# Fitting an antibody to the BAH domain of RSC2

This site on the BAH domain of RSC2, a chromatin-remodeling subunit from Saccharomyces cerevisiae, mixes charged and greasy side chains. One loop carries R52, D54 and K59 alongside V53, L56, F57 and Y58. A binder has to cover the nonpolar surface without cutting charges off from water or a partner.

Target sequence: ISYHVGDWALLRNQNDPQKPIVGQIFRLWKTPDGKQWLNACWYYRPEQTVHRVDRLFYKNEVMKTGQYRDHLVSNLVGKCYVIHFTRYQRGNPDMKLEGPLFVCEFRYNESDKIFNKIR

Starting antibody Fv: VH: QVQLQQSGPRLVRPSQTLSLTCAISGDSISSSNTYWSWIRQSPSRGLEWLGRTYVRWFVSNDYAVSVKSRITVNPDTSRNQFTLQLNSVTPEDTALYYCAREKSSSPLSYFDPFDYWGQGTLVTVSS VL: QSALTQPASVSGSPGQSITISCTGTSSDIGRYDYVNWYQQHPDKAPKVLLYEVSKRASGVSSRFSGSKSGNTASLTISGLQAEDQADYHCSSAGSSNNIVFGGGTKLTVL

Here is the predicted structure of the unmutated complex.
Amino acid sequence: ISYHVGDWALLRNQNDPQKPIVGQIFRLWKTPDGKQWLNACWYYRPEQTVHRVDRLFYKNEVMKTGQYRDHLVSNLVGKCYVIHFTRYQRGNPDMKLEGPLFVCEFRYNESDKIFNKIR
Amino acid sequence: QVQLQQSGPRLVRPSQTLSLTCAISGDSISSSNTYWSWIRQSPSRGLEWLGRTYVRWFVSNDYAVSVKSRITVNPDTSRNQFTLQLNSVTPEDTALYYCAREKSSSPLSYFDPFDYWGQGTLVTVSS
Amino acid sequence: QSALTQPASVSGSPGQSITISCTGTSSDIGRYDYVNWYQQHPDKAPKVLLYEVSKRASGVSSRFSGSKSGNTASLTISGLQAEDQADYHCSSAGSSNNIVFGGGTKLTVL
């Protein structure tokens, strides 16, 4: 399975192997030592945010963050798919997925603990 | 036709572990947009949701705050079943226990009803 | 104590309409339109009647209807029949991935 810039992928989570990190690949490169790297924009699960106790999330909701992190390509554990809320409302695209489908409606600003709707 | 068939001991002593099994037929434990819950019912507390499991692409569990320190829900995909384990039981855990399916019509869902329930298992916790 | 408050019992005569209330807070019922109603006959598991406040589950009679005002959801049964005698439970989303139920209401048909 090949990965390309713009793909959403699951990355190994050392702190919770049952809940892989959700990321969108922003950059791929090799270093001179032969190691392969990627840079991914992290999407947070609800439990990774600070929110009011009465805030509801879709069961498969993730929030786009400003957290861009480098990972070894060997940390990729599979493909996933993130669909933005407005696109999903037009119809369900997922008849033959090779990984989990997440929905995203908000950006989460970790510094300010606020949610902003993605337009 | 979806059916949920429960099994497990009906008498448990205080401080021991309550363990129940829910076997699924007519559906897969790994079905899309599907969560599998344990709910109990007693005269003093009514219906009380205990926890749920999701097992399509990874295992994800949610537990009620009231039992979170004592509960485990274990899926078994090879047997198409899931179990409830509730540790350190007291007589207050005496109840009629149900398993139930929580299925969304689409991936875009906050909160869905329990559309299929097991037959119920009355568990008594006493010396 | 349950997070949602229901009357312990209600009664009505055949042909009448009755309403069962389910009161929460501005953080749950008052904030979102996610209220489910279940019917439970003696010695049987609950059966879903309504979801999302007012939507009927498949096969449920139009005699069952639901509404919400402020922090209170209501189940209304019109044209009351003997087989409607049962316990009725409301349910809503709670905090932190919890699911909460009301205490239940016993409906007696006289």

Antibody residues carry H: for the heavy chain or L: for the light chain, target residues have no prefix, and numbering is sequential along each chain. All structures and binding effects here are computed, not measured.

## 1. H:F58→D

H:F58, in CDR-H2, rests against the target's P100 and F102. Replacing it with aspartate is predicted to hurt binding, and no reliable pose emerges. A small, charged side chain is probably a poor cover for these nonpolar rings. The starting design stays.

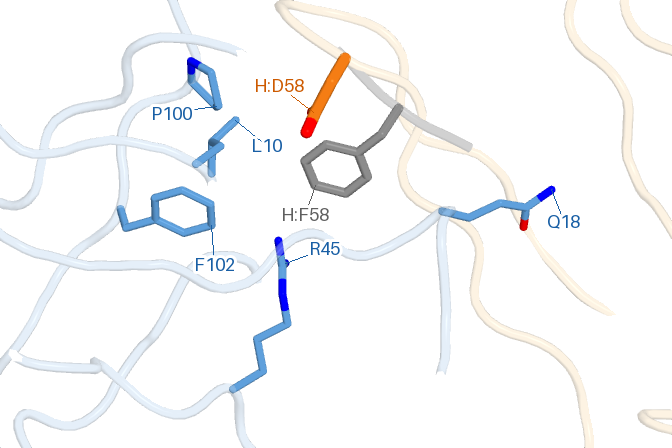
H:F58→D near target L10, Q18, R45, P100 and F102, with the old side chain gray, the new one orange and the target blue. Here and below, any dashes link polar atoms that lie close in one sampled model; a bond that most other predictions lack is treated as absent in the text.

## 2. H:W57→Y

The neighboring H:W57 lies across E98, G99 and P100. The tyrosine mutant is modelled as a worse binder than the start, and its placement is uncertain. Tryptophan's broad double ring may cover this stretch in a way that a smaller side chain cannot.

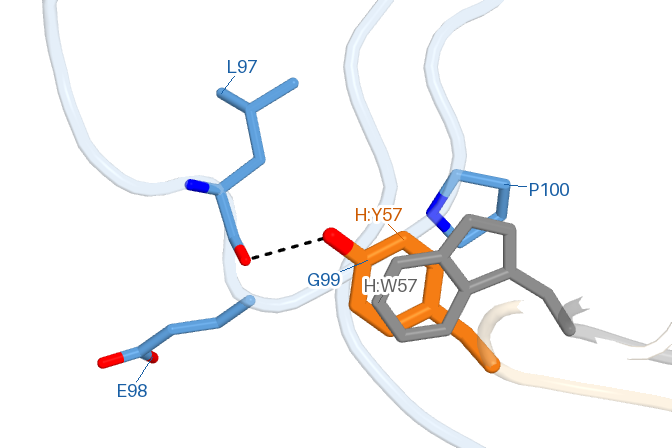
H:W57→Y beside target L97, E98, G99 and P100.

## 3. L:S96→Y

L:S96, in CDR-L3, only grazes V53. In the prediction, tyrosine seems to help binding slightly. It presses against V53, and their backbones form a hydrogen bond. The larger side chain probably reaches surface that serine leaves open. This mutant becomes the best design so far.

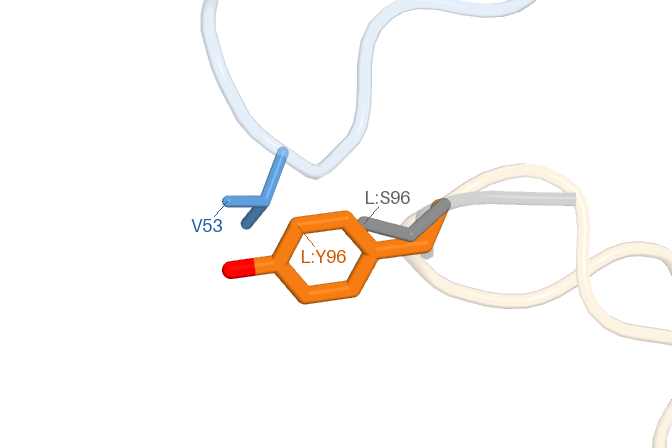
L:S96→Y beside target V53.

## 4. H:F58→Y and H:V59→P

In CDR-H2, H:F58 now contacts P20, P100 and F102, while H:V59 meets Q18. Predicted binding after both mutations is far weaker. With no trustworthy pose, contacts cannot explain the loss or assign it to either mutation.

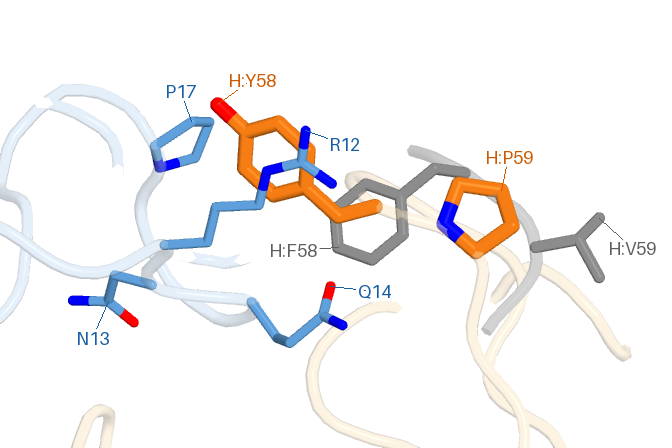
H:F58→Y and H:V59→P near target R12, N13, Q14 and P17, with the old binder laid onto the new pose.

## 5. H:W57→S and H:S106→V

H:W57 covers E98 through P100, and H:S106 in CDR-H3 brushes Y88. This mutant shows a large loss in computed affinity and cannot be placed reliably. Removing the tryptophan ring is a plausible cause, in line with mutant 2, though the valine may contribute.

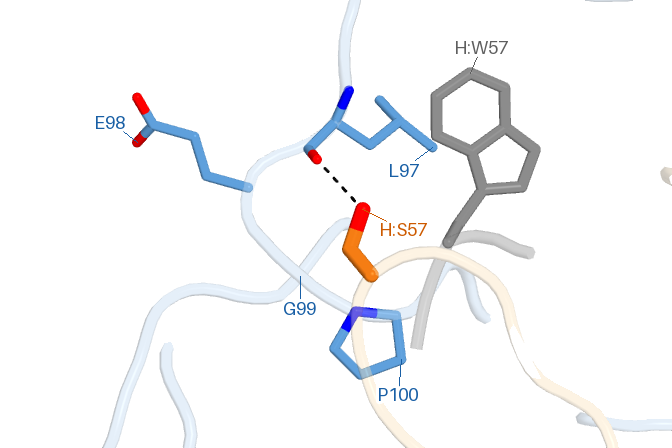
H:W57→S near target L97 through P100, with the old binder laid onto the new pose.

## 6. L:R31→G and L:S95→T

L:R31, in CDR-L1, forms a salt bridge with D54 while sitting near the like charge of R52. L:S95, in CDR-L3, touches V53. By the prediction, changing both probably hurts binding.

Threonine keeps the V53 contact, but glycine has no stable partner, and L:Y32 loses its hydrogen bond to the L56 backbone. The salt bridge may be worth more than relief from the repulsion.

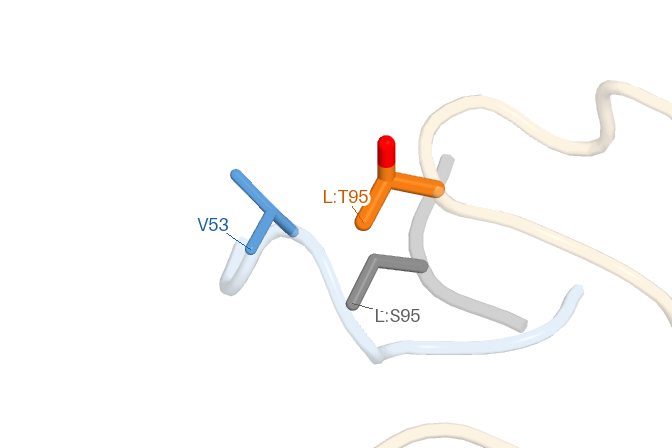
L:S95→T beside target V53.

## 7. H:F111→Y

H:F111, in CDR-H3, makes only glancing contact with K59. The tyrosine mutant is predicted to bind worse than the best design so far and has no dependable pose. So light a contact does not explain why an added hydroxyl matters.

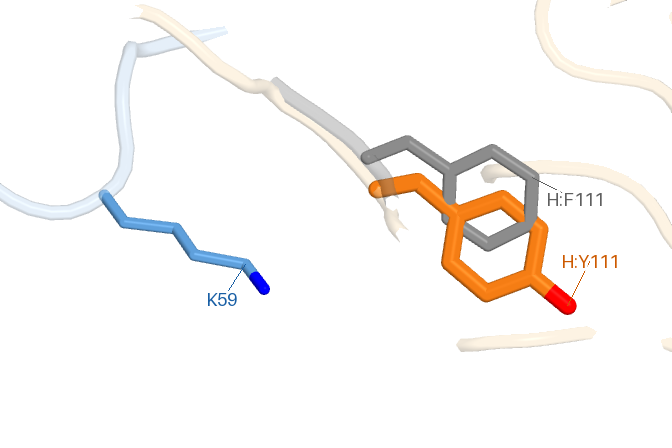
H:F111→Y beside target K59.

## 8. H:F58→Y and H:V59→I

H:F58 sits against P20, P100 and F102, and H:V59 against Q18. In the model, this pair of mutations seems to matter little for binding, and it is not kept.

Both new residues retain those contacts, and tyrosine adds a hydrogen bond to R45. Elsewhere, H:Y110 gains a hydrogen bond to target Y58 while H:L108 loses V103. The gains and losses may cancel.

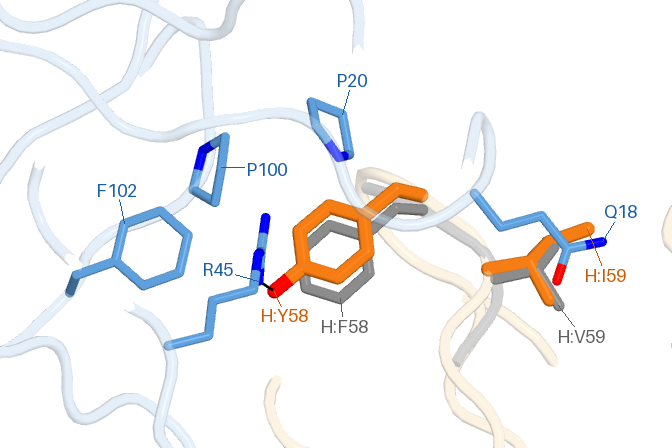
H:F58→Y and H:V59→I among target Q18, P20, R45, P100 and F102.

## 9. H:L108→Y and L:Y96→S

H:L108, in CDR-H3, nestles among Y58, F85, Y88, Q89 and V103, while L:Y96 holds V53. Expected binding after these mutations is far weaker, and the pose is unresolved. Tyrosine may be too bulky for the leucine's largely hydrophobic pocket, but the simultaneous loss of the light-chain ring could also be responsible.

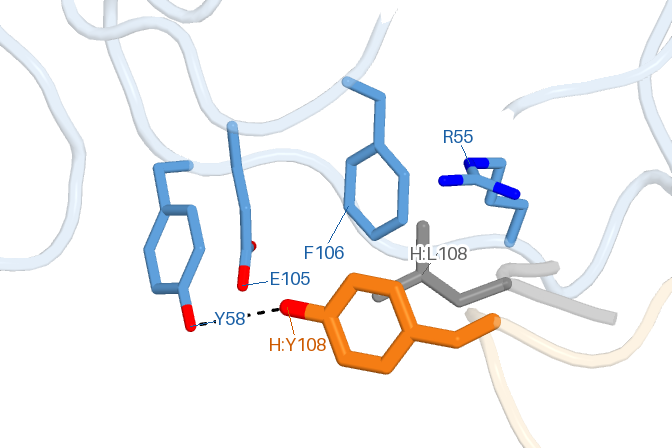
H:L108→Y near target R55, Y58, E105 and F106, with the old binder laid onto the new pose.

## 10. H:S109→E and L:R31→Y

H:S109, in CDR-H3, shares a backbone hydrogen bond with K59, and L:R31 pairs with D54. The result is a large predicted loss in affinity, with no reliable structure. Tyrosine cannot keep the salt bridge, and glutamate may crowd the acidic H:E102 and H:D112 already around K59. Either could matter.

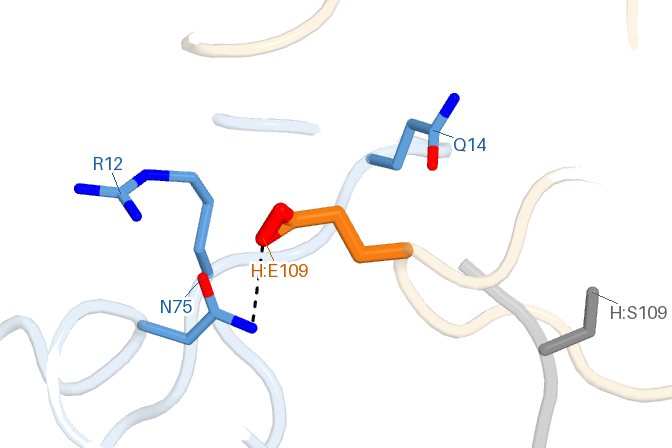
H:S109→E near target R12, Q14 and N75, with the old binder laid onto the new pose.

## 11. H:V59→P and L:G94→A

H:V59 contacts Q18, and L:G94 in CDR-L3 skims L56. Together the mutations are predicted to help binding slightly, and both are carried forward.

Proline only brushes Q18, as alanine does V53. L:Y96, however, trades its backbone bond with V53 for a hydrogen bond to the E47 backbone and packing against P46 and L56. Meanwhile H:F58 loses F102, and L:A93 loosens from L56. Both mutations restrict backbone freedom, so the benefit may come from repositioning their neighbors.

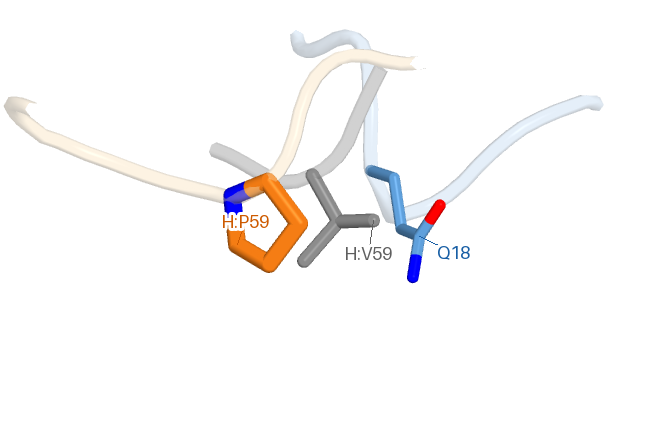
H:V59→P beside target Q18.

## 12. H:F58→Y and H:S109→T

H:F58 now touches L10, P20 and P100, and H:S109 bonds to the K59 backbone. The mutant is modelled as about as good a binder as the best design so far, which stays.

Tyrosine contacts P20 and bonds to R45, while threonine preserves the backbone bond. New hydrogen bonds elsewhere, including H:S104 to K59, may be offset by losing the H:D62 salt bridge with K19 and the L:Y96 bond to E47. H:Y58 and H:P59 coexist here, so mutant 4 does not reflect a general incompatibility.

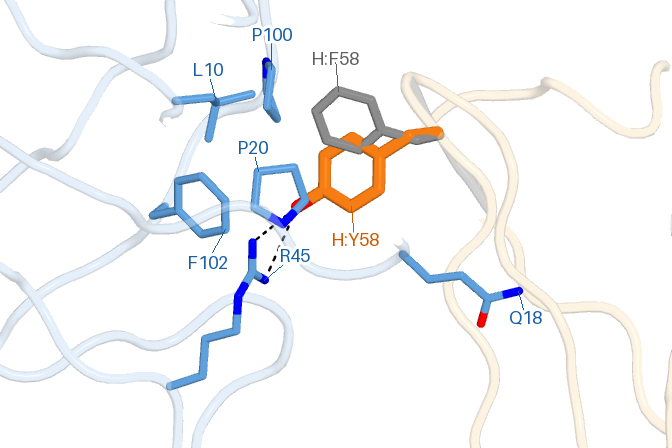
H:F58→Y among target L10, Q18, P20, R45, P100 and F102.

## 13. H:R56→G and H:F58→Y

H:R56, in CDR-H2, has no lasting target contact, while H:F58 covers L10, P20 and P100. The pair seems to make little difference to computed binding and is set aside.

Glycine also lacks a partner. Tyrosine lies against R45 and F102 and again hydrogen-bonds to R45, while H:W57 loses E98 and H:D62 loses K19. A new hydrogen bond often just replaces one to water, which may be why this one keeps appearing without a net gain.

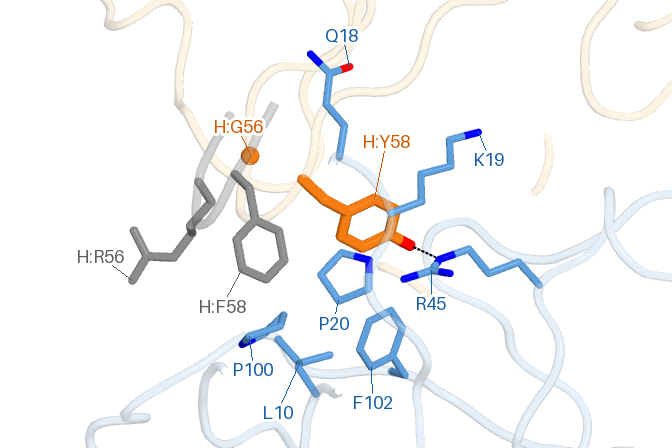
H:R56→G and H:F58→Y with target residues including K19, P20, R45, P100 and F102.

## 14. H:L108→W and H:S109→V

H:L108 fills the pocket lined by Y58, F85 and Y88, and H:S109 pairs with the K59 backbone. Predicted binding after these mutations is far weaker, with no convincing pose. An oversized ring in the pocket would fit both this result and mutant 9, although neither isolates it.

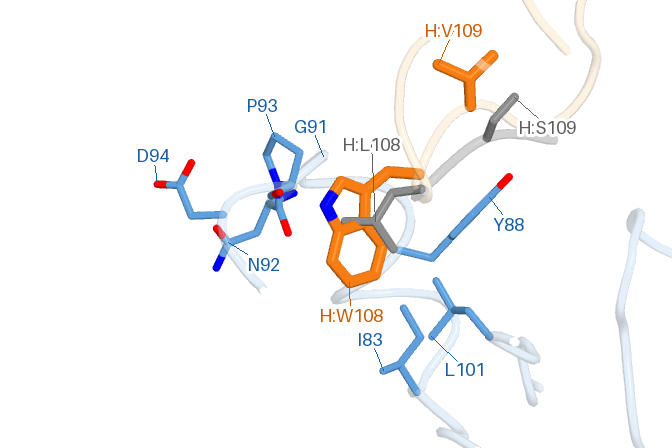
H:L108→W and H:S109→V near target residues including I83, Y88, N92 and L101, with the old binder laid onto the new pose.

## 15. L:Y32→R

L:Y32, in CDR-L1, leans on L56 and hydrogen-bonds to the backbone of D54 and L56. Arginine brings a large loss in modelled affinity and leaves the pose uncertain. A flexible, charged chain probably cannot reproduce tyrosine's combination of a flat face and a firmly positioned hydroxyl.

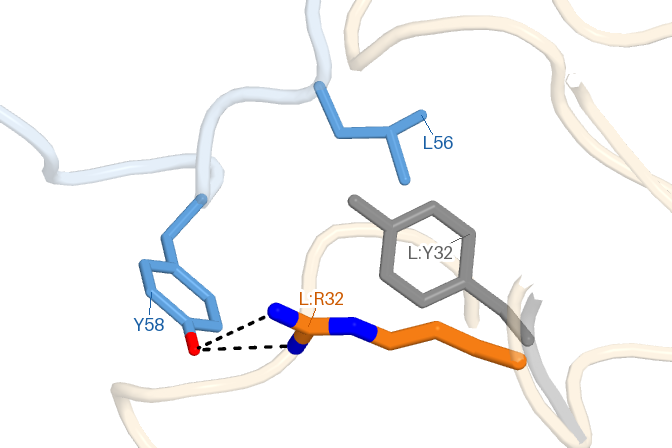
L:Y32→R near target L56 and Y58, with the old binder laid onto the new pose.

## 16. H:R56→G and L:R31→G

H:R56 has no regular partner on the target, whereas L:R31 lies against D54 and forms a salt bridge with it. Replacing both with glycine is predicted to hurt binding greatly, and no clear pose results. Mutants 6 and 13 point toward the lost salt bridge, though extra loop flexibility may add to the damage.

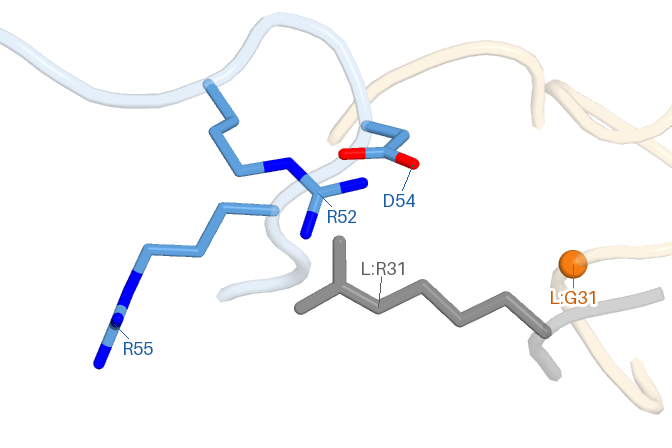
L:R31→G beside target R52, D54 and R55.

## 17. L:Y96→S

L:Y96 now contacts P46, L56 and F57 and bonds to the E47 backbone. Returning to serine seems to hurt predicted binding greatly, and the complex cannot be modelled with confidence. The loss exceeds the slight gain in mutant 3, probably because the tyrosine has since settled into a more extensive site.

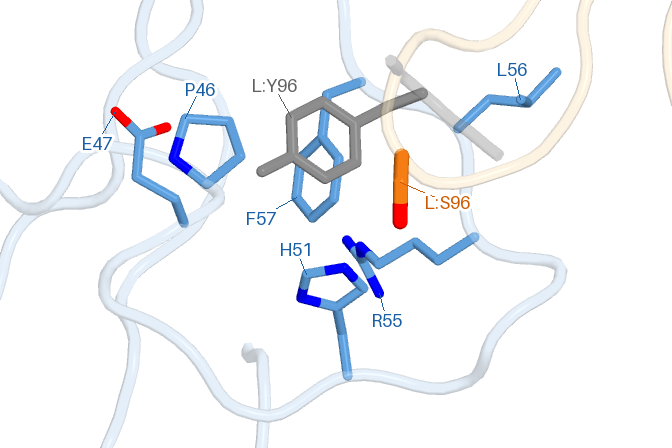
L:Y96→S among target P46, E47, H51, R55, L56 and F57.

## 18. L:D28→V and L:A93→L

L:D28, in CDR-L1, makes no consistent contact, and L:A93, in CDR-L3, just reaches L56. The mutant is predicted to be a far better binder than the best design so far and replaces it.

Valine packs against D54 and L56, leucine also meets L56, and H:P107 gains V103. Burying L56 and removing a negative charge near D54 are likely reasons, though the mutations' shares are unknown. These gains apparently outweigh losing the H:D62 salt bridge, L:S27 packing against D54, and the L:Y32 bond to the D54 backbone.

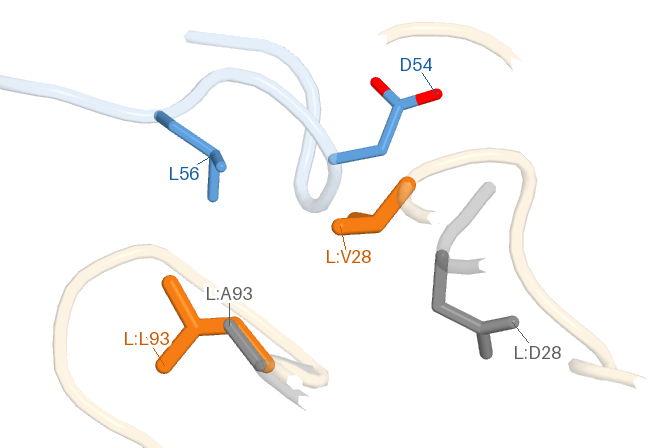
L:D28→V and L:A93→L beside target D54 and L56.

## 19. L:V28→L and L:S95→T

L:V28 rests on D54 and L56, and L:S95 on V53. Computed binding after enlarging both is weaker, so neither mutation is kept.

Leucine keeps the same partners, but threonine only grazes V53 and L56, and L:Y32 loses its bond to the L56 backbone. That bond also disappears in mutant 6, which casts suspicion on the shared L:S95→T without isolating it.

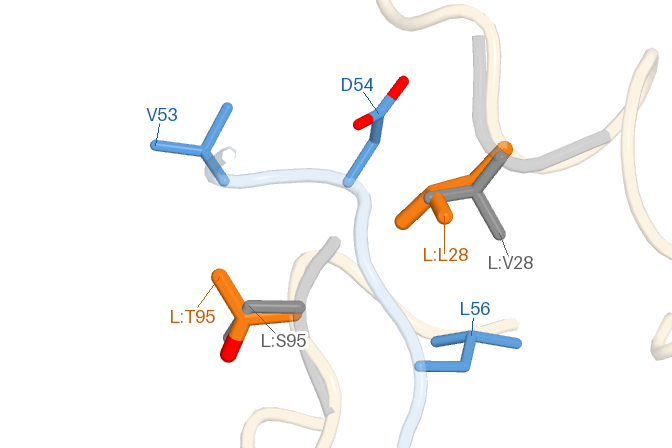
L:V28→L and L:S95→T beside target V53, D54 and L56.

## The final design

Mutant 18 is the overall best, carrying H:V59→P, L:D28→V, L:A93→L, L:G94→A and L:S96→Y. It is predicted to bind far better than the start, with moderate confidence in the modelled interface.

Final sequence: VH: QVQLQQSGPRLVRPSQTLSLTCAISGDSISSSNTYWSWIRQSPSRGLEWLGRTYVRWFPSNDYAVSVKSRITVNPDTSRNQFTLQLNSVTPEDTALYYCAREKSSSPLSYFDPFDYWGQGTLVTVSS VL: QSALTQPASVSGSPGQSITISCTGTSSVIGRYDYVNWYQQHPDKAPKVLLYEVSKRASGVSSRFSGSKSGNTASLTISGLQAEDQADYHCSSLASYNNIVFGGGTKLTVL

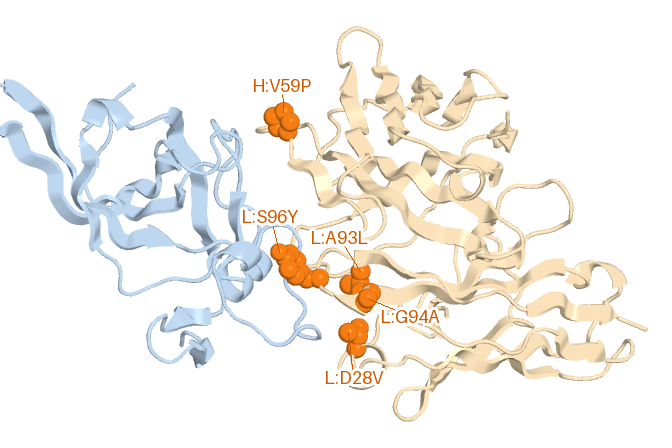
The final complex, with the target pale blue, the binder pale orange and side chains that differ from the start as orange spheres.

## What this target wants

The predictions favor nonpolar cover around target L56, supplied by L:V28 and L:L93 together with the rings of L:Y32 and L:Y96. At the edge of that patch, they favor keeping L:R31 paired with D54, L:Y32 bonded to the L56 backbone, and probably the small L:S95 beside V53.

On the heavy chain, they favor the broad H:W57 over L97 through P100, an aromatic ring at H:58, and H:L108 in the pocket of Y58, F85, Y88 and V103. Target K59 stays paired with H:E102 and H:D112, which no mutant tests, and with the backbone of H:S109, where threonine also appears tolerable.

The predictions argue against swapping contact rings for charged or small side chains and, less directly, against bulky aromatics at H:108 or giving up the D54 salt bridge. Extra hydrogen bonds do not reliably improve computed binding, and the largest predicted gain accompanies closer hydrophobic packing around L56.